**Designing an antibody Fv against a YwbE family protein**

How does an antibody hold a surface that is greasy in one spot and positively charged in the next? That was the problem posed by our target, the YwbE family protein from Desulfocurvibacter africanus. The site combined strands rich in glycine, lysine and arginine with nonpolar patches and polar loops, so neither charge nor grease could obviously do the whole job. Everything here, structures and outcomes alike, came from a computer model's predictions, and none of it has been tested at the bench.

Target sequence: MQEHLKPNRCYSKPTKDMNVAFDNRKRDDCKPGRRVQIVLKQDQRTGRTVAGIIGQVLTSSPYHSRGIKVRLTDGRVGRVAHFEEDDAAKNHSS

Starting Fv, heavy and light chains: VH: EVKLVESGGGLVKPGGSLKLSCTASGITLSDFEMSWVRQIPEKRLEWVASILNDGDTTYPDSVKGRFTISRDNVRNILYLQMSSLRSEDTALYYCARLFGLDYWGQGTLVTVSS VL: DIVMTQAAFSNPVTLGTSASISCRSTKSLLLGGGINLLYWYLQKPGQSPQLLIYQGSNRYSGVPDRFSSSGSGTDFTLRISRVEAEDVGVYYCAQNTQMRTTFGGGTKLEIK

Folding the sequences together gives this model.
Amino acid sequence: MQEHLKPNRCYSKPTKDMNVAFDNRKRDDCKPGRRVQIVLKQDQRTGRTVAGIIGQVLTSSPYHSRGIKVRLTDGRVGRVAHFEEDDAAKNHSS
Amino acid sequence: EVKLVESGGGLVKPGGSLKLSCTASGITLSDFEMSWVRQIPEKRLEWVASILNDGDTTYPDSVKGRFTISRDNVRNILYLQMSSLRSEDTALYYCARLFGLDYWGQGTLVTVSS
Amino acid sequence: DIVMTQAAFSNPVTLGTSASISCRSTKSLLLGGGINLLYWYLQKPGQSPQLLIYQGSNRYSGVPDRFSSSGSGTDFTLRISRVEAEDVGVYYCAQNTQMRTTFGGGTKLEIK
């Protein structure tokens, strides 16, 4: 839809109101149901991520510098590295 | 192919202890949340312990303080240490991977009886 | 803990007809994004439980499309169209919220 290039008399351009991308270090951004990539404890040295859906948030503080710890709906636990919504936005803005 | 095989069940007196084992192949236990689930045949299923991939553990109130789940990552074995056993703990105990993938062992029977 | 409630027996069904099994939870299982942490298991006689439905309404790999689940929040229904003899067993609902898993008491499917 950006994508929607039909001009009107009144020029309007697509807003890159890219609200700030979700922040993996903020508890409030790590809402259950969001699709994320996490780093499992055993993968911390490599940084490898696995994809899943947040089921529960395990970090109690509002902020954690290494990322919010979550349990995915499939039971795997790790720290959020990035959000798949952000991947979609990145692909569009390239 | 994933295979989970429980062992260590048997007859034990009330107040006694027993340690169950679950040997896994085809799956690396430390990658996943693993659980113990118990059942009197054709009665309800009851979850009794989980260990998360990061090593944290959870229990229902019915067994908390009496049961301990643990994992040997080198040997790929899941354990359930049971103590202060009661007749209500008599059940078939399954080692399982729940909710994300569907793997269950065949169970090992624990009988708590005088 | 969240209590999951099922009737112990289904209404008996004739082979080839449909069956419905209800499950209710004492708290909502609904996450953001429309995902319910609700699961259905079947235990056939003499076997370990097996997963049928995960996260509300998704069929697990290999499960026939005659199995479906509907509902959201606290009320869920498993439907089995064209019941076959191999469907005999006990059906359990389960929830996976709050790090504490609970199962329903199970509903035995009976064939007339």

Residues were numbered sequentially along each chain, not by an antibody scheme. In the starting model, heavy Glu33 formed a salt bridge with target Arg71, while heavy Asp54 and Asp56 paired with target Lys69. Heavy Leu52 lay against target Val77. On the light chain, Leu31, Ile35 and Leu37 met target Pro32 and Gly33, Ile53, and Thr73 respectively. Each variant below was compared with the best design so far, the parent sequence.

1. The first variant combined heavy Arg97Val with light Gly32Pro, in CDR-H3 and CDR-L1. Computed binding went down sharply, so the parent sequence stayed. Heavy Arg97 had hydrogen-bonded to the backbone of target Asp74; light Gly32 had only grazed target Pro32 and Gly33. The model offered no trustworthy pose for the variant. Valine's nonpolar side chain could not replace that hydrogen bond, which may have contributed, but the pair was never separated.

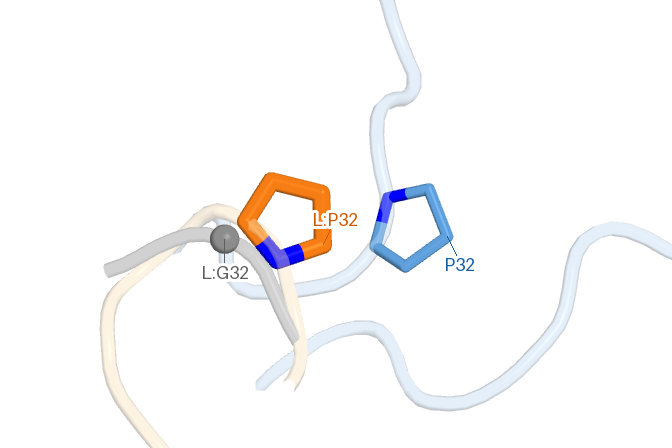
Light Gly32Pro near target Pro32, with the old side chain in gray, the new one in orange and target residues in blue. Only one of the repeated predictions is pictured each time, with dashes for its possible hydrogen bonds; the text counts only contacts that most of the models share.

2. Next came heavy Phe99Asp/light Ile35Phe/light Gln98Glu. Predicted affinity decreased by a large margin, and the parent was kept. Light Ile35 had rested on target Ile53, while heavy Phe99 and light Gln98 had made only slight contact, with target Thr73 and Gln56. No reliable new pose emerged. Perhaps the larger phenylalanine fitted poorly against Ile53, though any of the replacements could have been responsible.

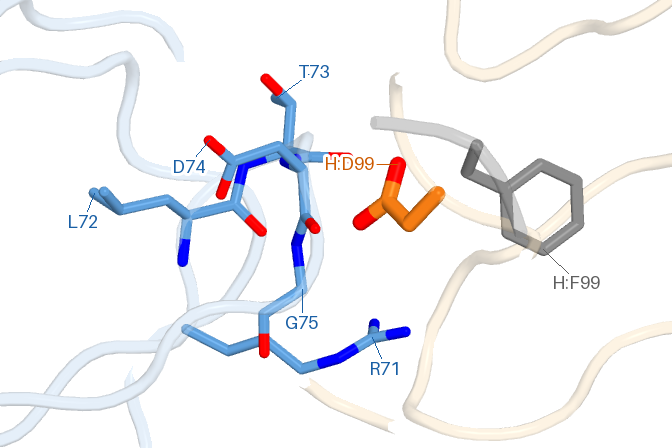
Heavy Phe99Asp near target Arg71, Leu72, Thr73, Asp74 and Gly75.

3. Here the replacements were heavy Leu52His/light Leu31Tyr/light Leu37Pro. Down went computed binding, again heavily, and the parent remained in place. All three leucines had been making nonpolar contacts: heavy Leu52 with target Val77, light Leu31 with Pro32 and Gly33, and light Leu37 with Thr73. The model could not place the variant with confidence. Tyrosine's extra bulk beside Pro32 and Gly33 is one possible cause, but the trio hides which change mattered.

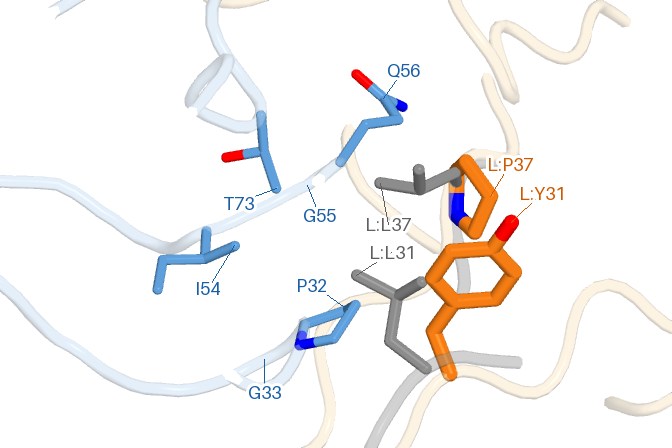
Light Leu31Tyr and Leu37Pro near target Pro32, Gly33, Ile54, Gly55, Gln56 and Thr73.

4. Light Leu37His/Thr97Ser changed CDR-L1 and CDR-L3 together. The predicted affinity fell far below the parent's, so neither replacement was carried forward. Leu37 had covered target Thr73, whereas Thr97 had only brushed Gln56. With no dependable pose, the new contacts were unknown. Histidine is more polar than leucine and may have suited that contact less well.

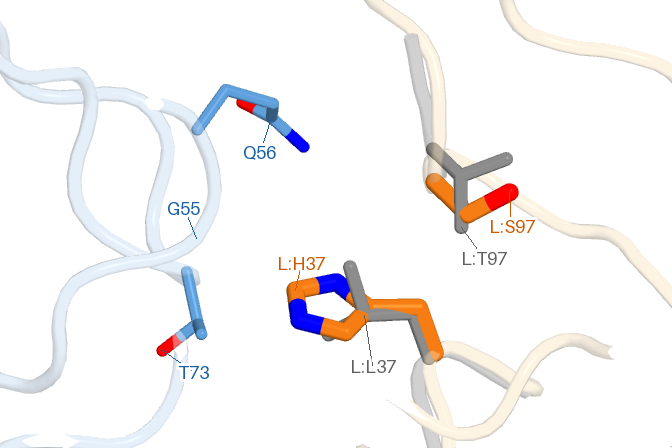
Light Leu37His and Thr97Ser near target Gly55, Gln56 and Thr73.

5. Light Gly32Ile was tested alone. Computed binding went up, and isoleucine entered the parent sequence. Glycine had lightly touched target Pro32 and Gly33; isoleucine made firmer contact with Lys31 and Gly33. The likely gain was nonpolar surface that glycine, having no side chain, could not supply.

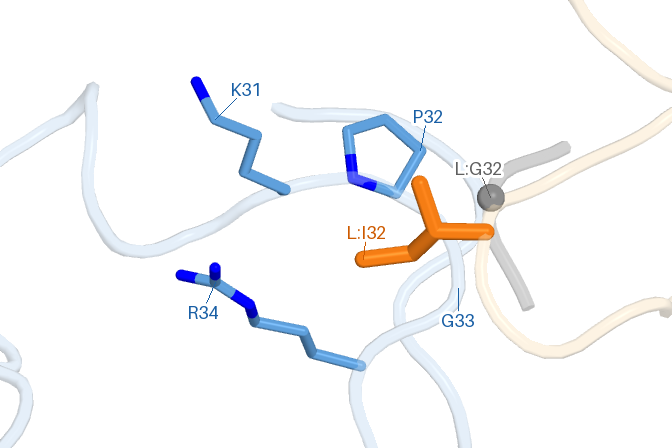
Light Gly32Ile near target Lys31, Pro32, Gly33 and Arg34.

6. On that new parent, the variant was heavy Glu33Asn/heavy Phe99Arg/light Ile35Val. Predicted affinity decreased greatly, and the parent survived unchanged. Heavy Glu33 had bridged to target Arg71 and touched Gly75, Phe99 had skimmed Thr73 and Asp74, and light Ile35 had met Ile53. The variant's pose was too uncertain to read. Valine is smaller than isoleucine and may have covered Ile53 less fully, but that is only one candidate among the three.

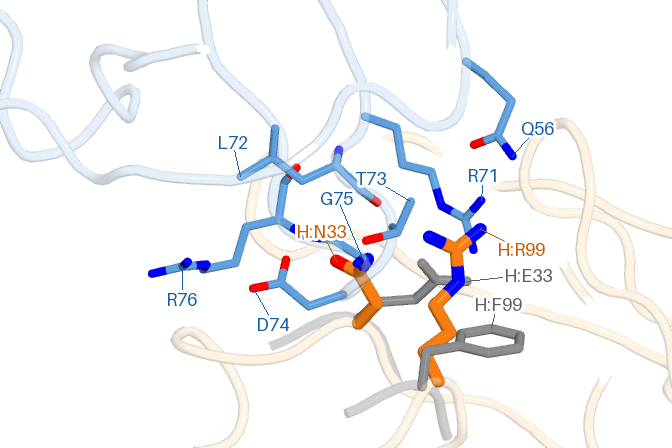
Heavy Glu33Asn and Phe99Arg near target Gln56, Arg71, Leu72, Thr73, Asp74, Gly75 and Arg76.

7. Heavy Gly100Ser, in CDR-H3, was another single replacement. Computed binding went down steeply, and glycine was retained. Curiously, Gly100 had no lasting contact with the target, and the serine variant gave no firm pose. The contacts therefore don't explain the loss. Serine's added side chain may have disturbed the loop itself, but that is a guess.

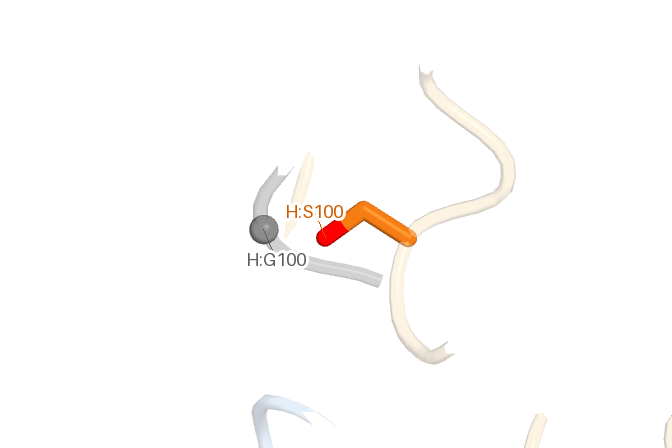
Heavy Gly100Ser, with no target residue close enough to be drawn.

8. The next variant joined heavy Glu33Leu/heavy Leu52Ala/light Ile32Gly, the last restoring the original glycine. Predicted affinity increased, and all three became part of the parent sequence. Heavy Leu33 kept the contact with target Gly75 but lost the salt bridge to Arg71. Ala52 made only slight contact with Arg71, Gly75 and Val77, and light Gly32 returned to grazing Pro32 and Gly33. Heavy Asp56 switched its salt bridge from Lys69 to Arg71, which may have compensated for losing Glu33's charge. Heavy Arg97 lost its hydrogen bond to the Asp74 backbone, while the backbone of heavy Ser30 gained one to Gln42. The credit belongs to the set.

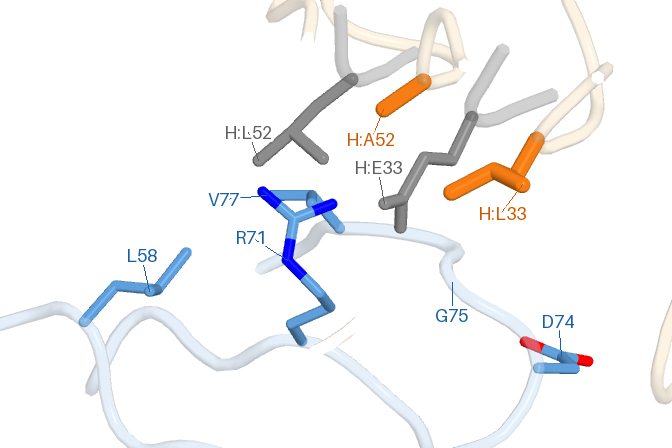
Heavy Glu33Leu and Leu52Ala near target Leu58, Arg71, Asp74, Gly75 and Val77.

9. Light Gly32Thr then revisited that glycine by itself. Computed binding went down, and glycine stayed. Both residues made the same slight contact with target Pro32 and Gly33, so the contacts offer no explanation. Threonine simply brought a larger, more polar side chain without any firmer contact to show for it.

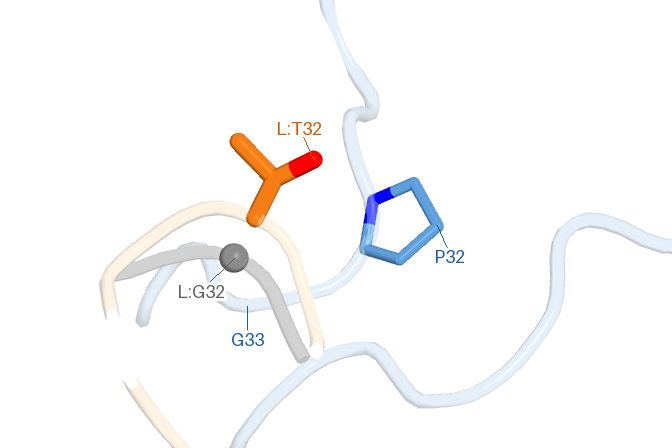
Light Gly32Thr near target Pro32 and Gly33.

10. Heavy Ala52Ile was also made alone. Predicted affinity decreased, so alanine was kept. Isoleucine did settle against target Val77, heavy Asn53 joined it there, and light Leu31 reached Gly55. Yet heavy Asp56 lost its salt bridge with Arg71. The bulkier side chain may have cost more in charge pairing than it gained in nonpolar contact.

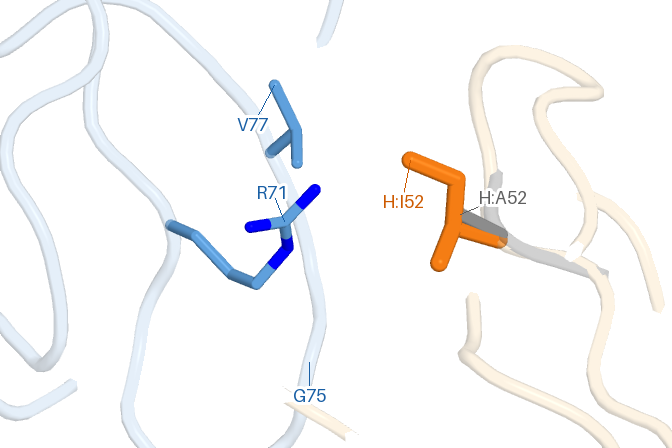
Heavy Ala52Ile near target Arg71, Gly75 and Val77.

11. Heavy Asp54Phe/light Leu31Val/light Ile35Tyr came as a trio. Computed binding dropped a long way, leaving the parent as it was. Asp54 had lain against target Val77, light Leu31 against Pro32 and Gly33, and Ile35 against Ile53. No pose could be trusted. Phenylalanine removed a negative charge close to Lys69, a plausible but unisolated cause.

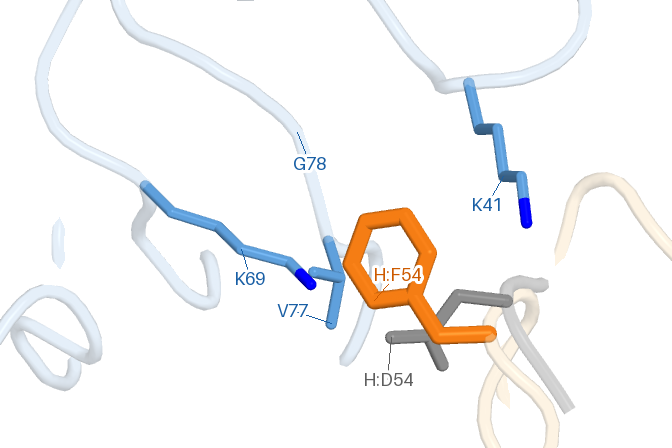
Heavy Asp54Phe near target Lys41, Lys69, Val77 and Gly78.

12. Heavy Asp31Tyr/Asn53Ser altered CDR-H1 and CDR-H2. Predicted affinity decreased severely, and both original residues stayed. Asp31 had hydrogen-bonded to target Gln42; Asn53 had touched Arg76 and hydrogen-bonded to the backbone of Val77. The variant had no well-defined pose. Serine's shorter side chain may have failed to reach Val77, though the tyrosine could equally have been at fault.

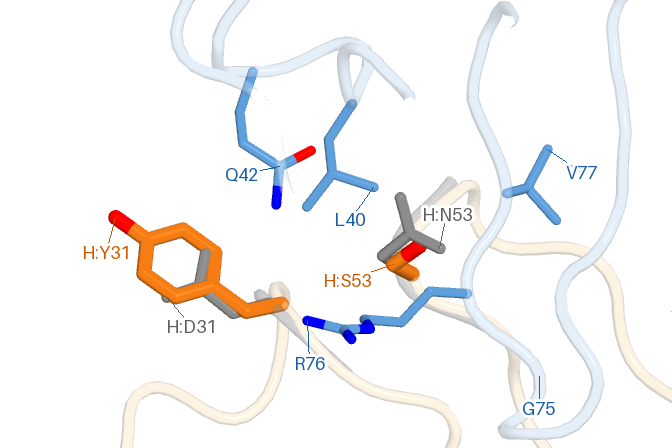
Heavy Asp31Tyr and Asn53Ser near target Leu40, Gln42, Gly75, Arg76 and Val77.

13. The replacements this time were heavy Phe99Tyr/light Leu31Phe/light Ile35Val. Computed binding went far down, and the parent held. This pose could be read: Tyr99 contacted target Asp74, and light Phe31 reached Pro32, Gly55 and Thr73. Val35, however, only grazed Ile53. The smaller side chain probably weakened that nonpolar contact, but it may not account for the whole loss.

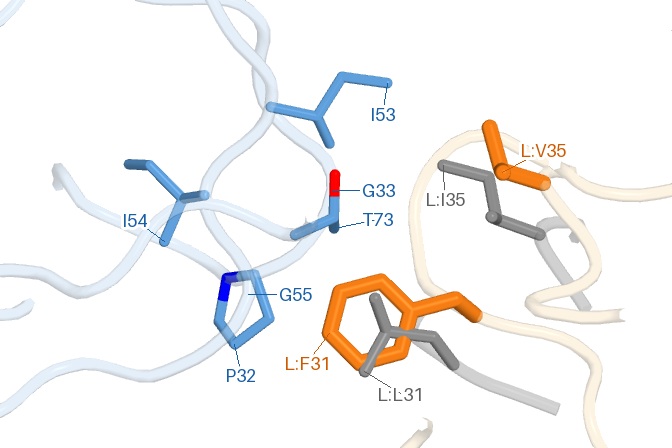
Light Leu31Phe and Ile35Val near target Pro32, Gly33, Ile53, Ile54, Gly55 and Thr73.

14. Heavy Phe32Tyr/Leu33Phe changed neighbours in CDR-H1. A large fall in predicted affinity followed, and the parent was retained. Tyr32 still brushed target Arg76 and Phe33 still met Gly75, but the pose shifted and light Leu31 lost Pro32. Phenylalanine's greater size at position 33 may have forced the shift.

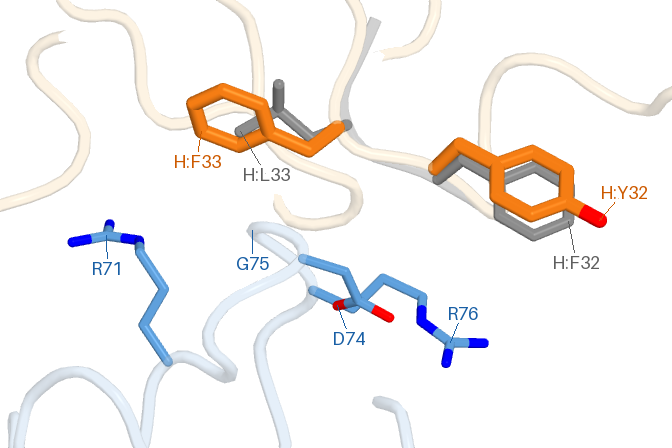
Heavy Phe32Tyr and Leu33Phe near target Arg71, Asp74, Gly75 and Arg76.

15. Heavy Phe32Asn/heavy Leu33Gln/light Asn96Ser made the interface more polar in CDR-H1. Computed binding went down, though less drastically, and nothing was carried forward. Asn32 still grazed target Arg76 and Gln33 still met Gly75. Light Ser96 lost a slight contact with Thr73, and light Met99 lost Gly75, even as heavy Asn53 gained Val77. Polar glutamine may have been a poorer partner for Gly75 than leucine.

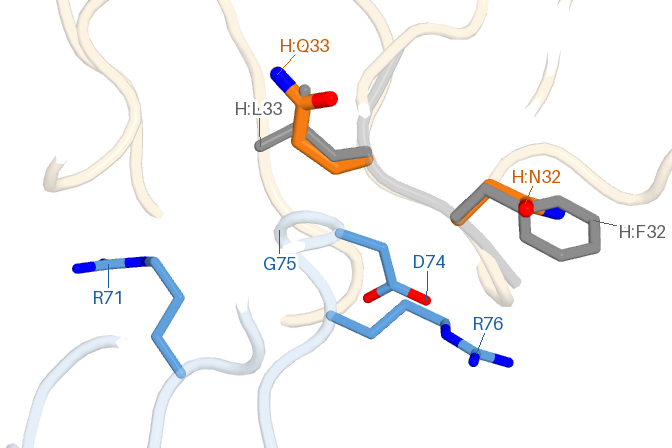
Heavy Phe32Asn and Leu33Gln near target Arg71, Asp74, Gly75 and Arg76.

16. Heavy Leu101Lys/light Gln55Leu paired CDR-H3 with CDR-L2. Predicted affinity increased, and both replacements joined the parent sequence. Heavy position 101 had no lasting target contact before or after. Light Gln55 had hydrogen-bonded to target Thr73; Leu55 made a nonpolar contact there instead. Heavy Phe32 now rested on Arg76, and light Leu31 reached Gly55. Extra nonpolar contact may have helped, but the lysine's share is unknown.

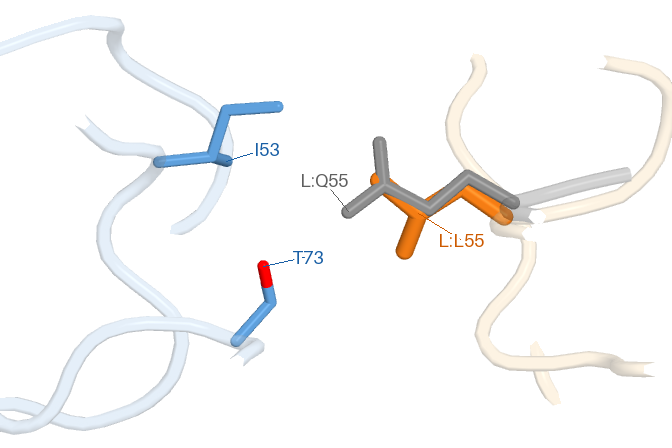
Light Gln55Leu near target Ile53 and Thr73.

That last variant was the best overall, with computed binding far above the start. It differed from the starting Fv by heavy Glu33Leu/Leu52Ala/Leu101Lys and light Gln55Leu.

Final Fv, heavy and light chains: VH: EVKLVESGGGLVKPGGSLKLSCTASGITLSDFLMSWVRQIPEKRLEWVASIANDGDTTYPDSVKGRFTISRDNVRNILYLQMSSLRSEDTALYYCARLFGKDYWGQGTLVTVSS VL: DIVMTQAAFSNPVTLGTSASISCRSTKSLLLGGGINLLYWYLQKPGQSPQLLIYLGSNRYSGVPDRFSSSGSGTDFTLRISRVEAEDVGVYYCAQNTQMRTTFGGGTKLEIK

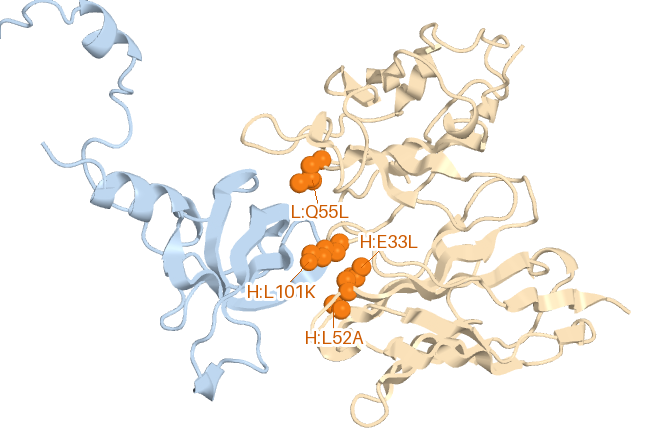
The whole final complex, with the target in pale blue, the binder in pale orange and the side chains that differ from the start as orange spheres.

So what did this target want, as far as the predictions can say? On the heavy chain, they favored acidic side chains facing the basic strand: Asp54 paired with target Lys69, and Asp56 with Arg71. They also favored Asp31 and Asn53, which hydrogen-bonded to Gln42 and the Val77 backbone, although their replacements were tested only together. At heavy 33, leucine beside Gly75 looked better than phenylalanine or glutamine, with the caveat that every change there had company. At heavy 52, the single test favored small alanine over isoleucine. Heavy Phe99 was best left alone, since aspartate, arginine and tyrosine all appeared in losing combinations, and Gly100 did not tolerate serine.

The light chain called for nonpolar side chains of the right size: Leu31 by Pro32, Gly33 and Gly55, Ile35 on Ile53, and Leu37 and Leu55 on Thr73. Larger and smaller substitutes at 31 and 35 all fell in losing groups, so no single culprit is proven. Light 32 depended on context: isoleucine helped early, but glycine sat in the final design and beat threonine directly. One question stayed open. Heavy Arg97 ended near target Arg76, a like charge, yet its only replacement, valine, was tested alongside another change. The predictions favor keeping the acids and the fitted nonpolar contacts, and avoiding added bulk at heavy 52 or a side chain at heavy 100.